The target is an AraC-type arabinose-binding/dimerisation domain-containing protein from Bacillota.

Target sequence: MVEQIFKLTGGNDKVVEKVILDENLHYMHVIINQSDGFPEHFTNAVVYMTVVRGIVSLKLSDQDYYAYPAGTVLKIPINTKMVLNNFNPETLELILIKAPPPAELPE

Starting minibinder sequence: GKALMKKLFKSSPEAKKFYAEQAKKYGAAIAAQMIANIFLKFLKEAEKEKGLTDEEQKKLFDKLAKEQRAKREKNMAENAGYLQ

Co-folded model of the target and the binder:
């Protein structure tokens, strides 16, 4: 068959998985529960983020925290300071796509 | 209600530490939400144990705040770099 098939891990247990890593994009899948998150970092690519379920709390650049519910798609520029959290009781599930994929190793 | 949450917060060294740390990082509104979430967990735990005294309630809330503080610190340390 011409298609490649990838499966996302289901359920409510914590997941951080890189589903597709090719020359066109990196496809990431994240499941985190209440009080979990990712510390401050800078994006290394343009990030297209889909909120699949739950509510993500994001602080981007020097903005205040904003909450984004399921059905939201965000396009986040490269080199954006990001803090990502789940402050809500519902399980948070995200798809993150980096396209074009991040550059190779820093010098 | 709010009155009980304020009473338990005032009596909890761990909740005060957690609030101060989170408010510095994320602002007062988010820190207050995090305290309210601990209180919701307290209500669920207290429902399972009938007839808690005031001192037992204070100890339970302080314990839950300590656990949440430790859990959050562990999670953030583990998750560093995961989105790169």
């Amino acid at each position: 068959m011409v298609e490649q098939i990838f499966k996302l891990t289901g359920g409510n247990d914590k997941v951080v998985e890189k589903v597709i890593l090719d020359e066109n994009l990196h496809y990431m899948h994240v499941i985190i529960n209440q009080s979990d998150g990712f510390p401050e970092h800078f994006t290394n690519a343009v990030v297209y983020m889909t909120v699949v379920r739950g509510i993500v709390s994001l602080k981007l650049s020097d903005q205040d925290y904003y909450a984004y519910p399921a059905g939201t798609v965000l396009k986040i520029p490269i080199n954006t300071k990001m803090v990502l959290n789940n402050f809500n009781p519902e399980t948070l599930e995200l798809i993150l796509i980096k396209a074009p994929p991040p550059a190779e190793l820093p010098e | 209600g709010k009155a009980l949450m304020k009473k338990l917060f005032k009596s909890s060294p761990e909740a005060k530490k957690f609030y101060a740390e989170q408010a510095k990082k994320y602002g007062a509104a988010i820190a207050a939400q995090m305290i309210a979430n601990i209180f919701l967990k307290f209500l669920k735990e207290a429902e399972k144990e009938k007839g808690l005294t005031d001192e037992e309630q204070k100890k339970l809330f302080d314990k839950l705040a300590k656990e949440q503080r430790a859990k959050r610190e562990k999670n953030m340390a583990e998750n560093a770099g995961y989105l790169q």

All structures and binding outcomes here are computed predictions, not experimental measurements.

The first design changes the binder's N to D at position 75, in helix 4, where the asparagine rests against target D36. The predicted outcome is a loss of binding, so the starting design remains the running best. The aspartate puts a negative charge beside that of target D36, and the two probably repel.

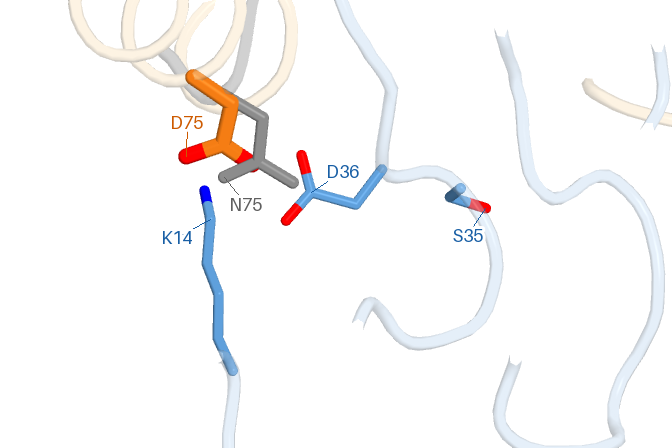
N to D at position 75, with the old side chain gray, the new one orange, and target K14, S35 and D36 blue. These views use one predicted model apiece and draw its polar contacts as dashes; the text follows the consensus of the predictions, so the two can differ.

The next design combines R to Y at position 72, in helix 4, with Y to L at position 82, in the C-terminal tail. The arginine hydrogen-bonds to target N85 and the S35 backbone, while the tail tyrosine touches target V16 and F38. The predicted effect on binding is favorable, and both edits are kept. Binder Y72 lies against target S35, and L82 keeps both hydrophobic partners. Binder N75 gains a hydrogen bond to the target S35 backbone, and binder L83 reaches target L96. The fit seems closer, though neither edit can be credited alone.

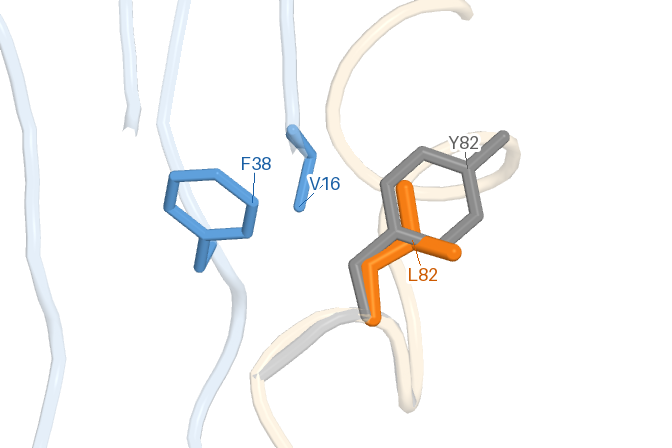
Y to L at position 82, beside target V16 and F38.

M to S at position 76, in helix 4, comes with Q to Y at position 84, the last residue. The methionine covers target G37 and P39; the glutamine hydrogen-bonds to target F42, N44 and K98. The model estimates greatly diminished binding, and both edits are dropped. The binder can no longer be placed reliably, perhaps because nonpolar bulk and an amide's hydrogen bonds go together.

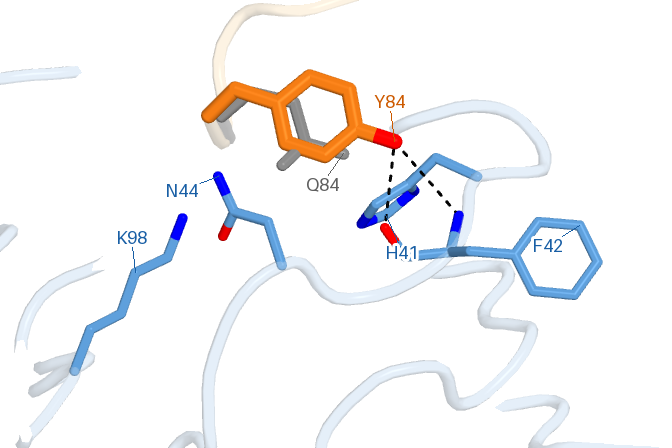
Q to Y at position 84, with target H41, F42, N44 and K98.

Another design pairs N to A at position 75 with Q to E at position 84. The asparagine touches target D36 and bonds to the S35 backbone, while the glutamine holds target F42, N44 and K98. Note that the pair is expected to weaken the complex, so the running best stands. Alanine keeps only the D36 contact, and glutamate exchanges the glutamine's partners for a bond from its backbone to target K18. Lost hydrogen bonds at either position could be responsible.

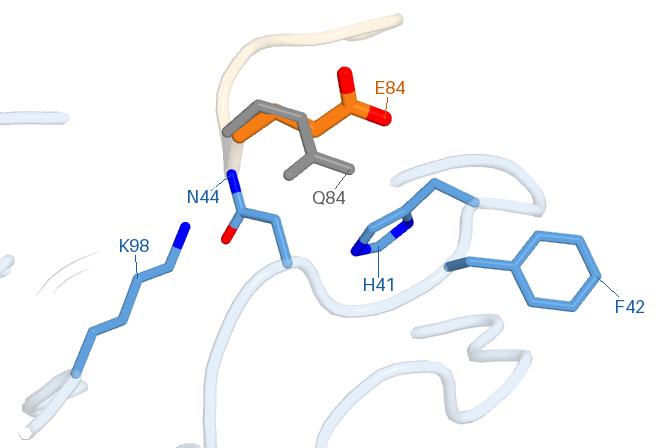
Q to E at position 84, with target H41, F42, N44 and K98.

Next come Y to E at position 26, in helix 2, and Q to E at position 68, in helix 4. The tyrosine touches target Y65 and F87, and the glutamine hydrogen-bonds to target S35. In the computational screen, the pair is predicted to strengthen binding, and it enters the running best. Binder E26 hydrogen-bonds to target Y65 but leaves F87, while binder E68 retains the S35 bond. These contacts do not reveal which edit helps.

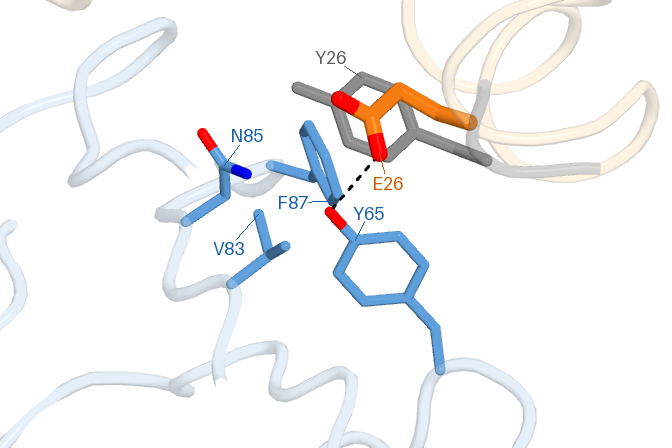
Y to E at position 26, near target Y65, V83, N85 and F87.

K to G at position 50 alters a binder loop residue with no lasting target contact. The edit is expected to leave binding about as is, and is not kept. Glycine makes no lasting contact either, which fits a position away from the interface.

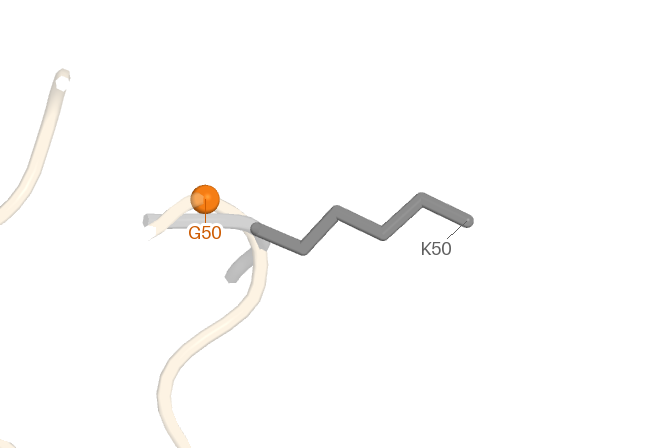
K to G at position 50, with no target residue close enough to draw.

Y to S at position 72 replaces the ring lying against target S35. The predicted outcome is a large loss of binding, so tyrosine stays. Serine has no stable hold on the target, and despite new hydrogen bonds elsewhere, binder M76 and L83 lose touch with target F38 and L96, respectively. The ring may help seat the helix and tail.

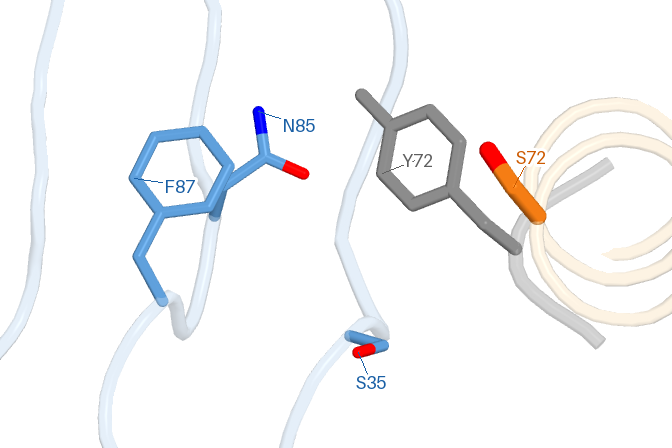
Y to S at position 72, near target S35, N85 and F87.

In helix 3, I to Y at position 30 accompanies N to F at position 37. The isoleucine touches target Y65 and F87; the asparagine touches target Q34 and hydrogen-bonds to the F87 backbone. The computed effect on binding is strongly detrimental, and neither edit is kept. Both rings retain the old packing partners, but binder positions 33 and 37 lose their bonds to the target F87 backbone, and binder Y72 leaves target S35. Phenylalanine's side chain cannot replace the amide's bond, and the added bulk may shift the helix.

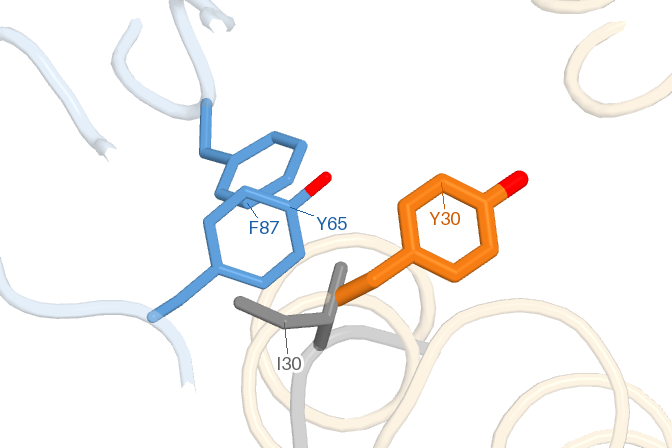
I to Y at position 30, beside target Y65 and F87.

Q to L at position 33, in helix 3, is paired with L to N at position 83, in the tail. The glutamine touches target F87 and bonds to its backbone. The leucine sits among target F38, H41 and L96, its backbone bonded to K98. The model estimates sharply diminished binding, and the running best is unchanged. No reliable bound arrangement emerges, so contacts cannot separate the two edits.

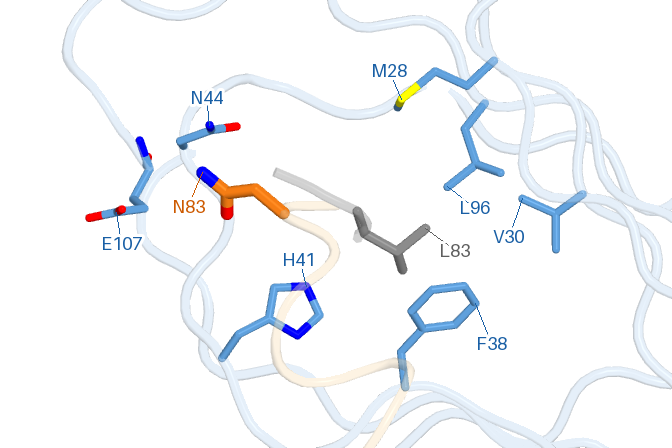
L to N at position 83, with target residues including F38, H41 and L96.

L to S at position 83 changes only the leucine that meets target F38, H41 and L96. Note that this edit is expected to weaken the complex greatly, and it is discarded. Again the model cannot settle the binder on the target. A small polar side chain probably cannot fill this largely hydrophobic site.

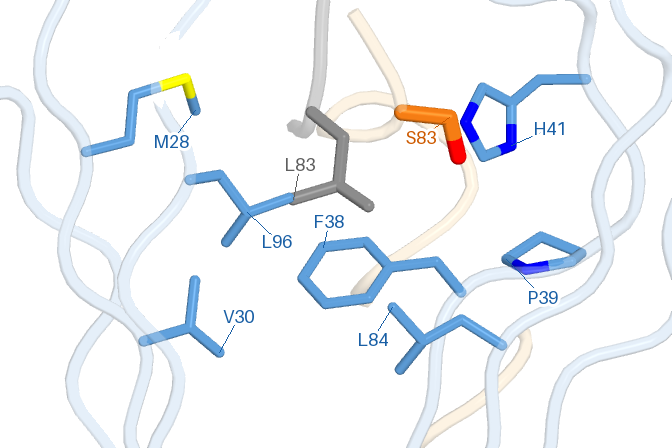
L to S at position 83, with target residues including M28, V30, F38, H41 and L96.

E to A at position 26 removes the carboxylate that hydrogen-bonds to target Y65. In the screen, this edit is predicted to strengthen binding, and it is carried forward. Alanine still touches target Y65, and binder Y72 gains a hydrogen bond to target N85. The glutamate's bond appears dispensable, perhaps because alanine favors a helix and makes contact without stripping water from a charge.

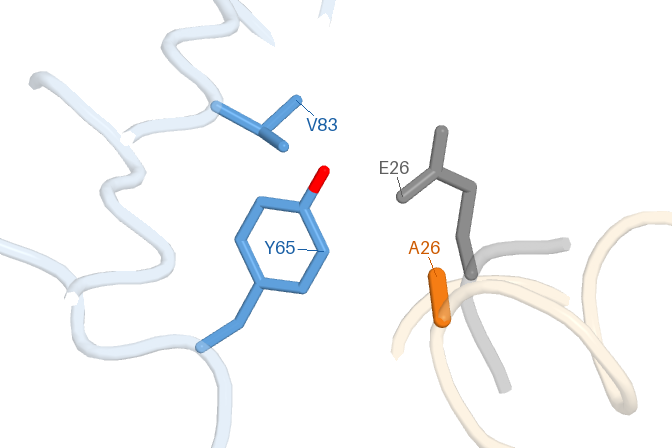
E to A at position 26, near target Y65 and V83.

The following design joins I to V at position 30 with N to Y at position 79, in helix 4. The isoleucine contacts target Y65 and F87. The asparagine touches target F38 and hydrogen-bonds to K14, D36 and the G37 backbone. The pair is expected to weaken binding severely and is dropped. No dependable complex is predicted. A bulky ring plausibly disrupts the asparagine's network, though the shorter valine may contribute.

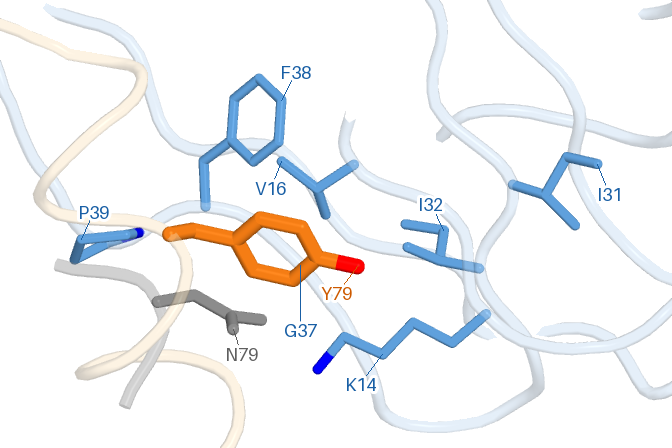
N to Y at position 79, with target residues including K14, V16, G37 and F38.

N to L at position 75 replaces the amide that touches target D36 and bonds to the S35 backbone. The predicted outcome is a loss of binding, so asparagine remains. Leucine still meets target D36, but the hydrogen bond disappears, as does the contact between binder Y72 and target S35. Similar size apparently cannot substitute for polarity here.

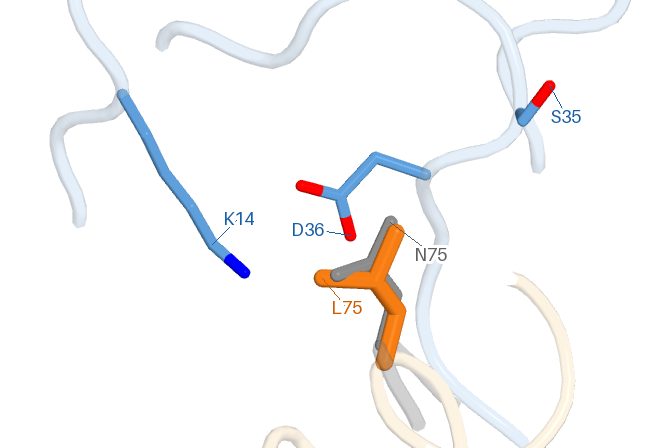
N to L at position 75, near target K14, S35 and D36.

K to M at position 41, in helix 3, changes a residue with no consistent target contact. The predicted effect on binding is strongly favorable, and this design becomes the running best. Methionine only grazes target Q34. However, binder E68 now bonds to target Q34 and presses against S35, and binder Y72 settles onto target N85, although binder Q33 loses its bond to target F87. The benefit may be indirect, with removal of the positive charge freeing E68 to engage the target.

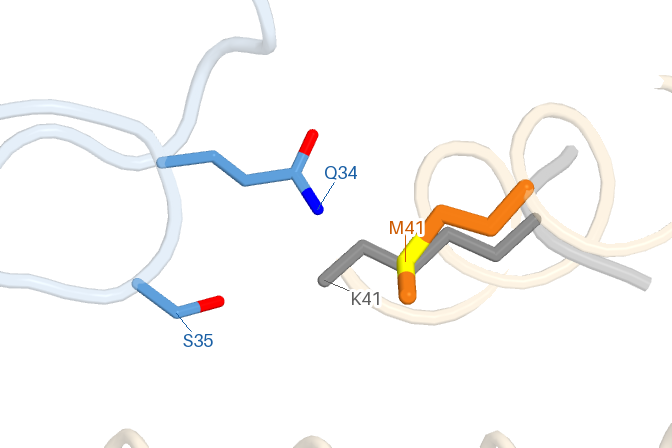
K to M at position 41, near target Q34 and S35.

E to F at position 68 replaces the glutamate now hydrogen-bonded to target Q34 and S35. The model estimates greatly diminished binding, and glutamate is retained. Phenylalanine touches target S35 but forms neither bond, and binder Y72 loses its packing against target N85 and F87. Helix 3 gains contacts, but these apparently do not compensate.

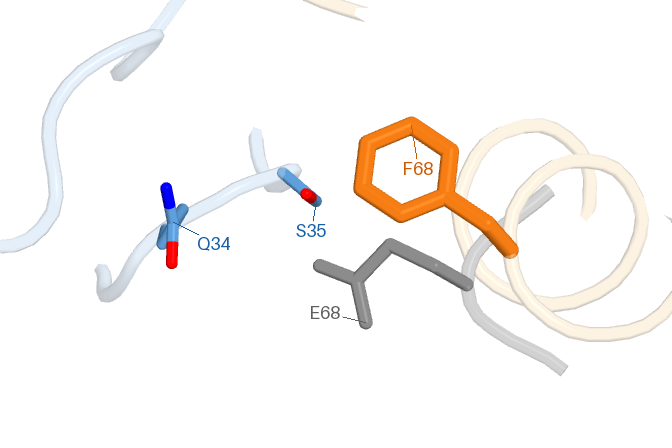
E to F at position 68, beside target Q34 and S35.

N to D at position 75 is now combined with L to A at position 83. The asparagine meets target S35 and D36, and the leucine meets target F38, H41, L96 and K98. Note that the pair is expected to weaken the complex greatly, and neither edit is kept. Aspartate forms a salt bridge with target K14 but remains near the negative D36. Alanine touches only target H41, and binder L82 loses target F38. Repulsion and lost hydrophobic contact probably both contribute.

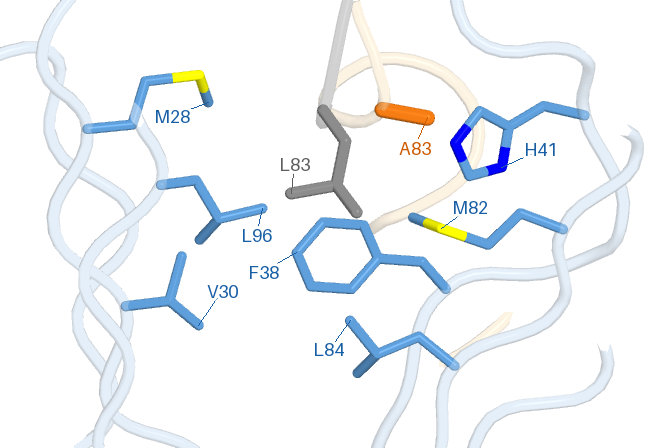
L to A at position 83, with target residues including F38, H41 and L96.

L to Y at position 83 puts an aromatic ring where leucine meets target F38, H41 and L96. In the screen, the edit is predicted to weaken binding, so leucine stays. Tyrosine keeps target F38 and H41 but loses L96 and the bond to K98, while binder Q84 no longer rests against target N44. The larger ring probably displaces the tail.

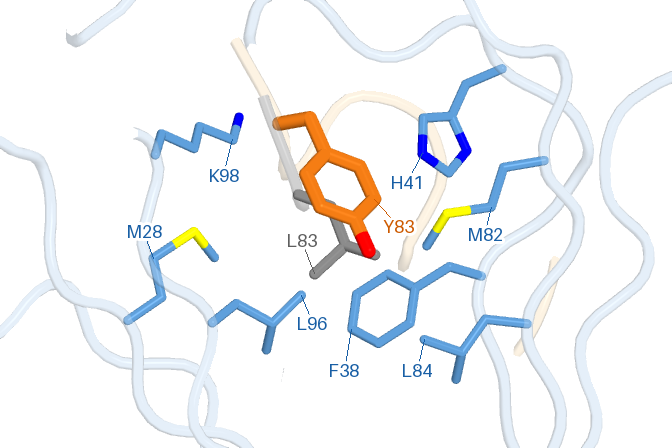
L to Y at position 83, with target residues including F38, H41, L96 and K98.

The overall best design carries Y to A at position 26, K to M at position 41, Q to E at position 68, R to Y at position 72 and Y to L at position 82. Its interface is modelled with confidence, and its predicted binding is far better than the starting design's.

Final sequence: GKALMKKLFKSSPEAKKFYAEQAKKAGAAIAAQMIANIFLMFLKEAEKEKGLTDEEQKKLFDKLAKEERAKYEKNMAENAGLLQ

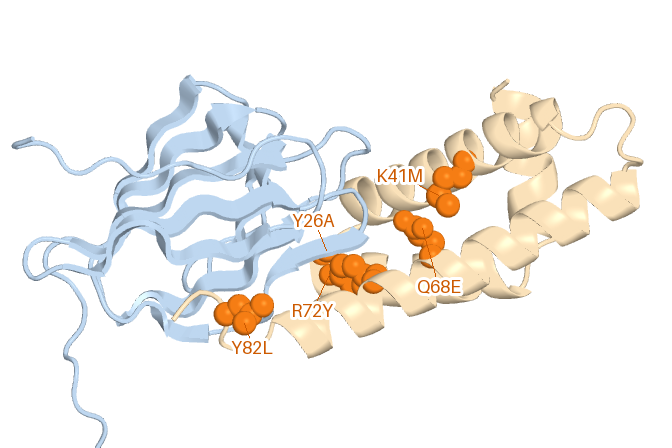
The final complex, with the target pale blue, the binder pale orange and side chains that differ from the start as orange spheres.

The predictions favor a binder that covers the surface around target F38 with nonpolar side chains, here M76, L82 and L83. Leucine suits position 83 better than serine or tyrosine. Around this patch they favor hydrogen bonders: binder E68 for target Q34 and S35, and a neutral N75 for the target S35 backbone. The binder amides N37, N79 and Q84 also appear worth keeping, though they are changed only in paired edits.

Near target Y65, N85 and F87, the favored binder offers a small A26, nonpolar I30 and M34, and an aromatic Y72. Near target Q34, methionine is preferred to lysine at binder position 41. The predictions argue against a negative charge beside target D36, against shrinking binder positions 72 or 83, and against trading the hydrogen bonds at binder positions 68 and 75 for hydrophobic bulk.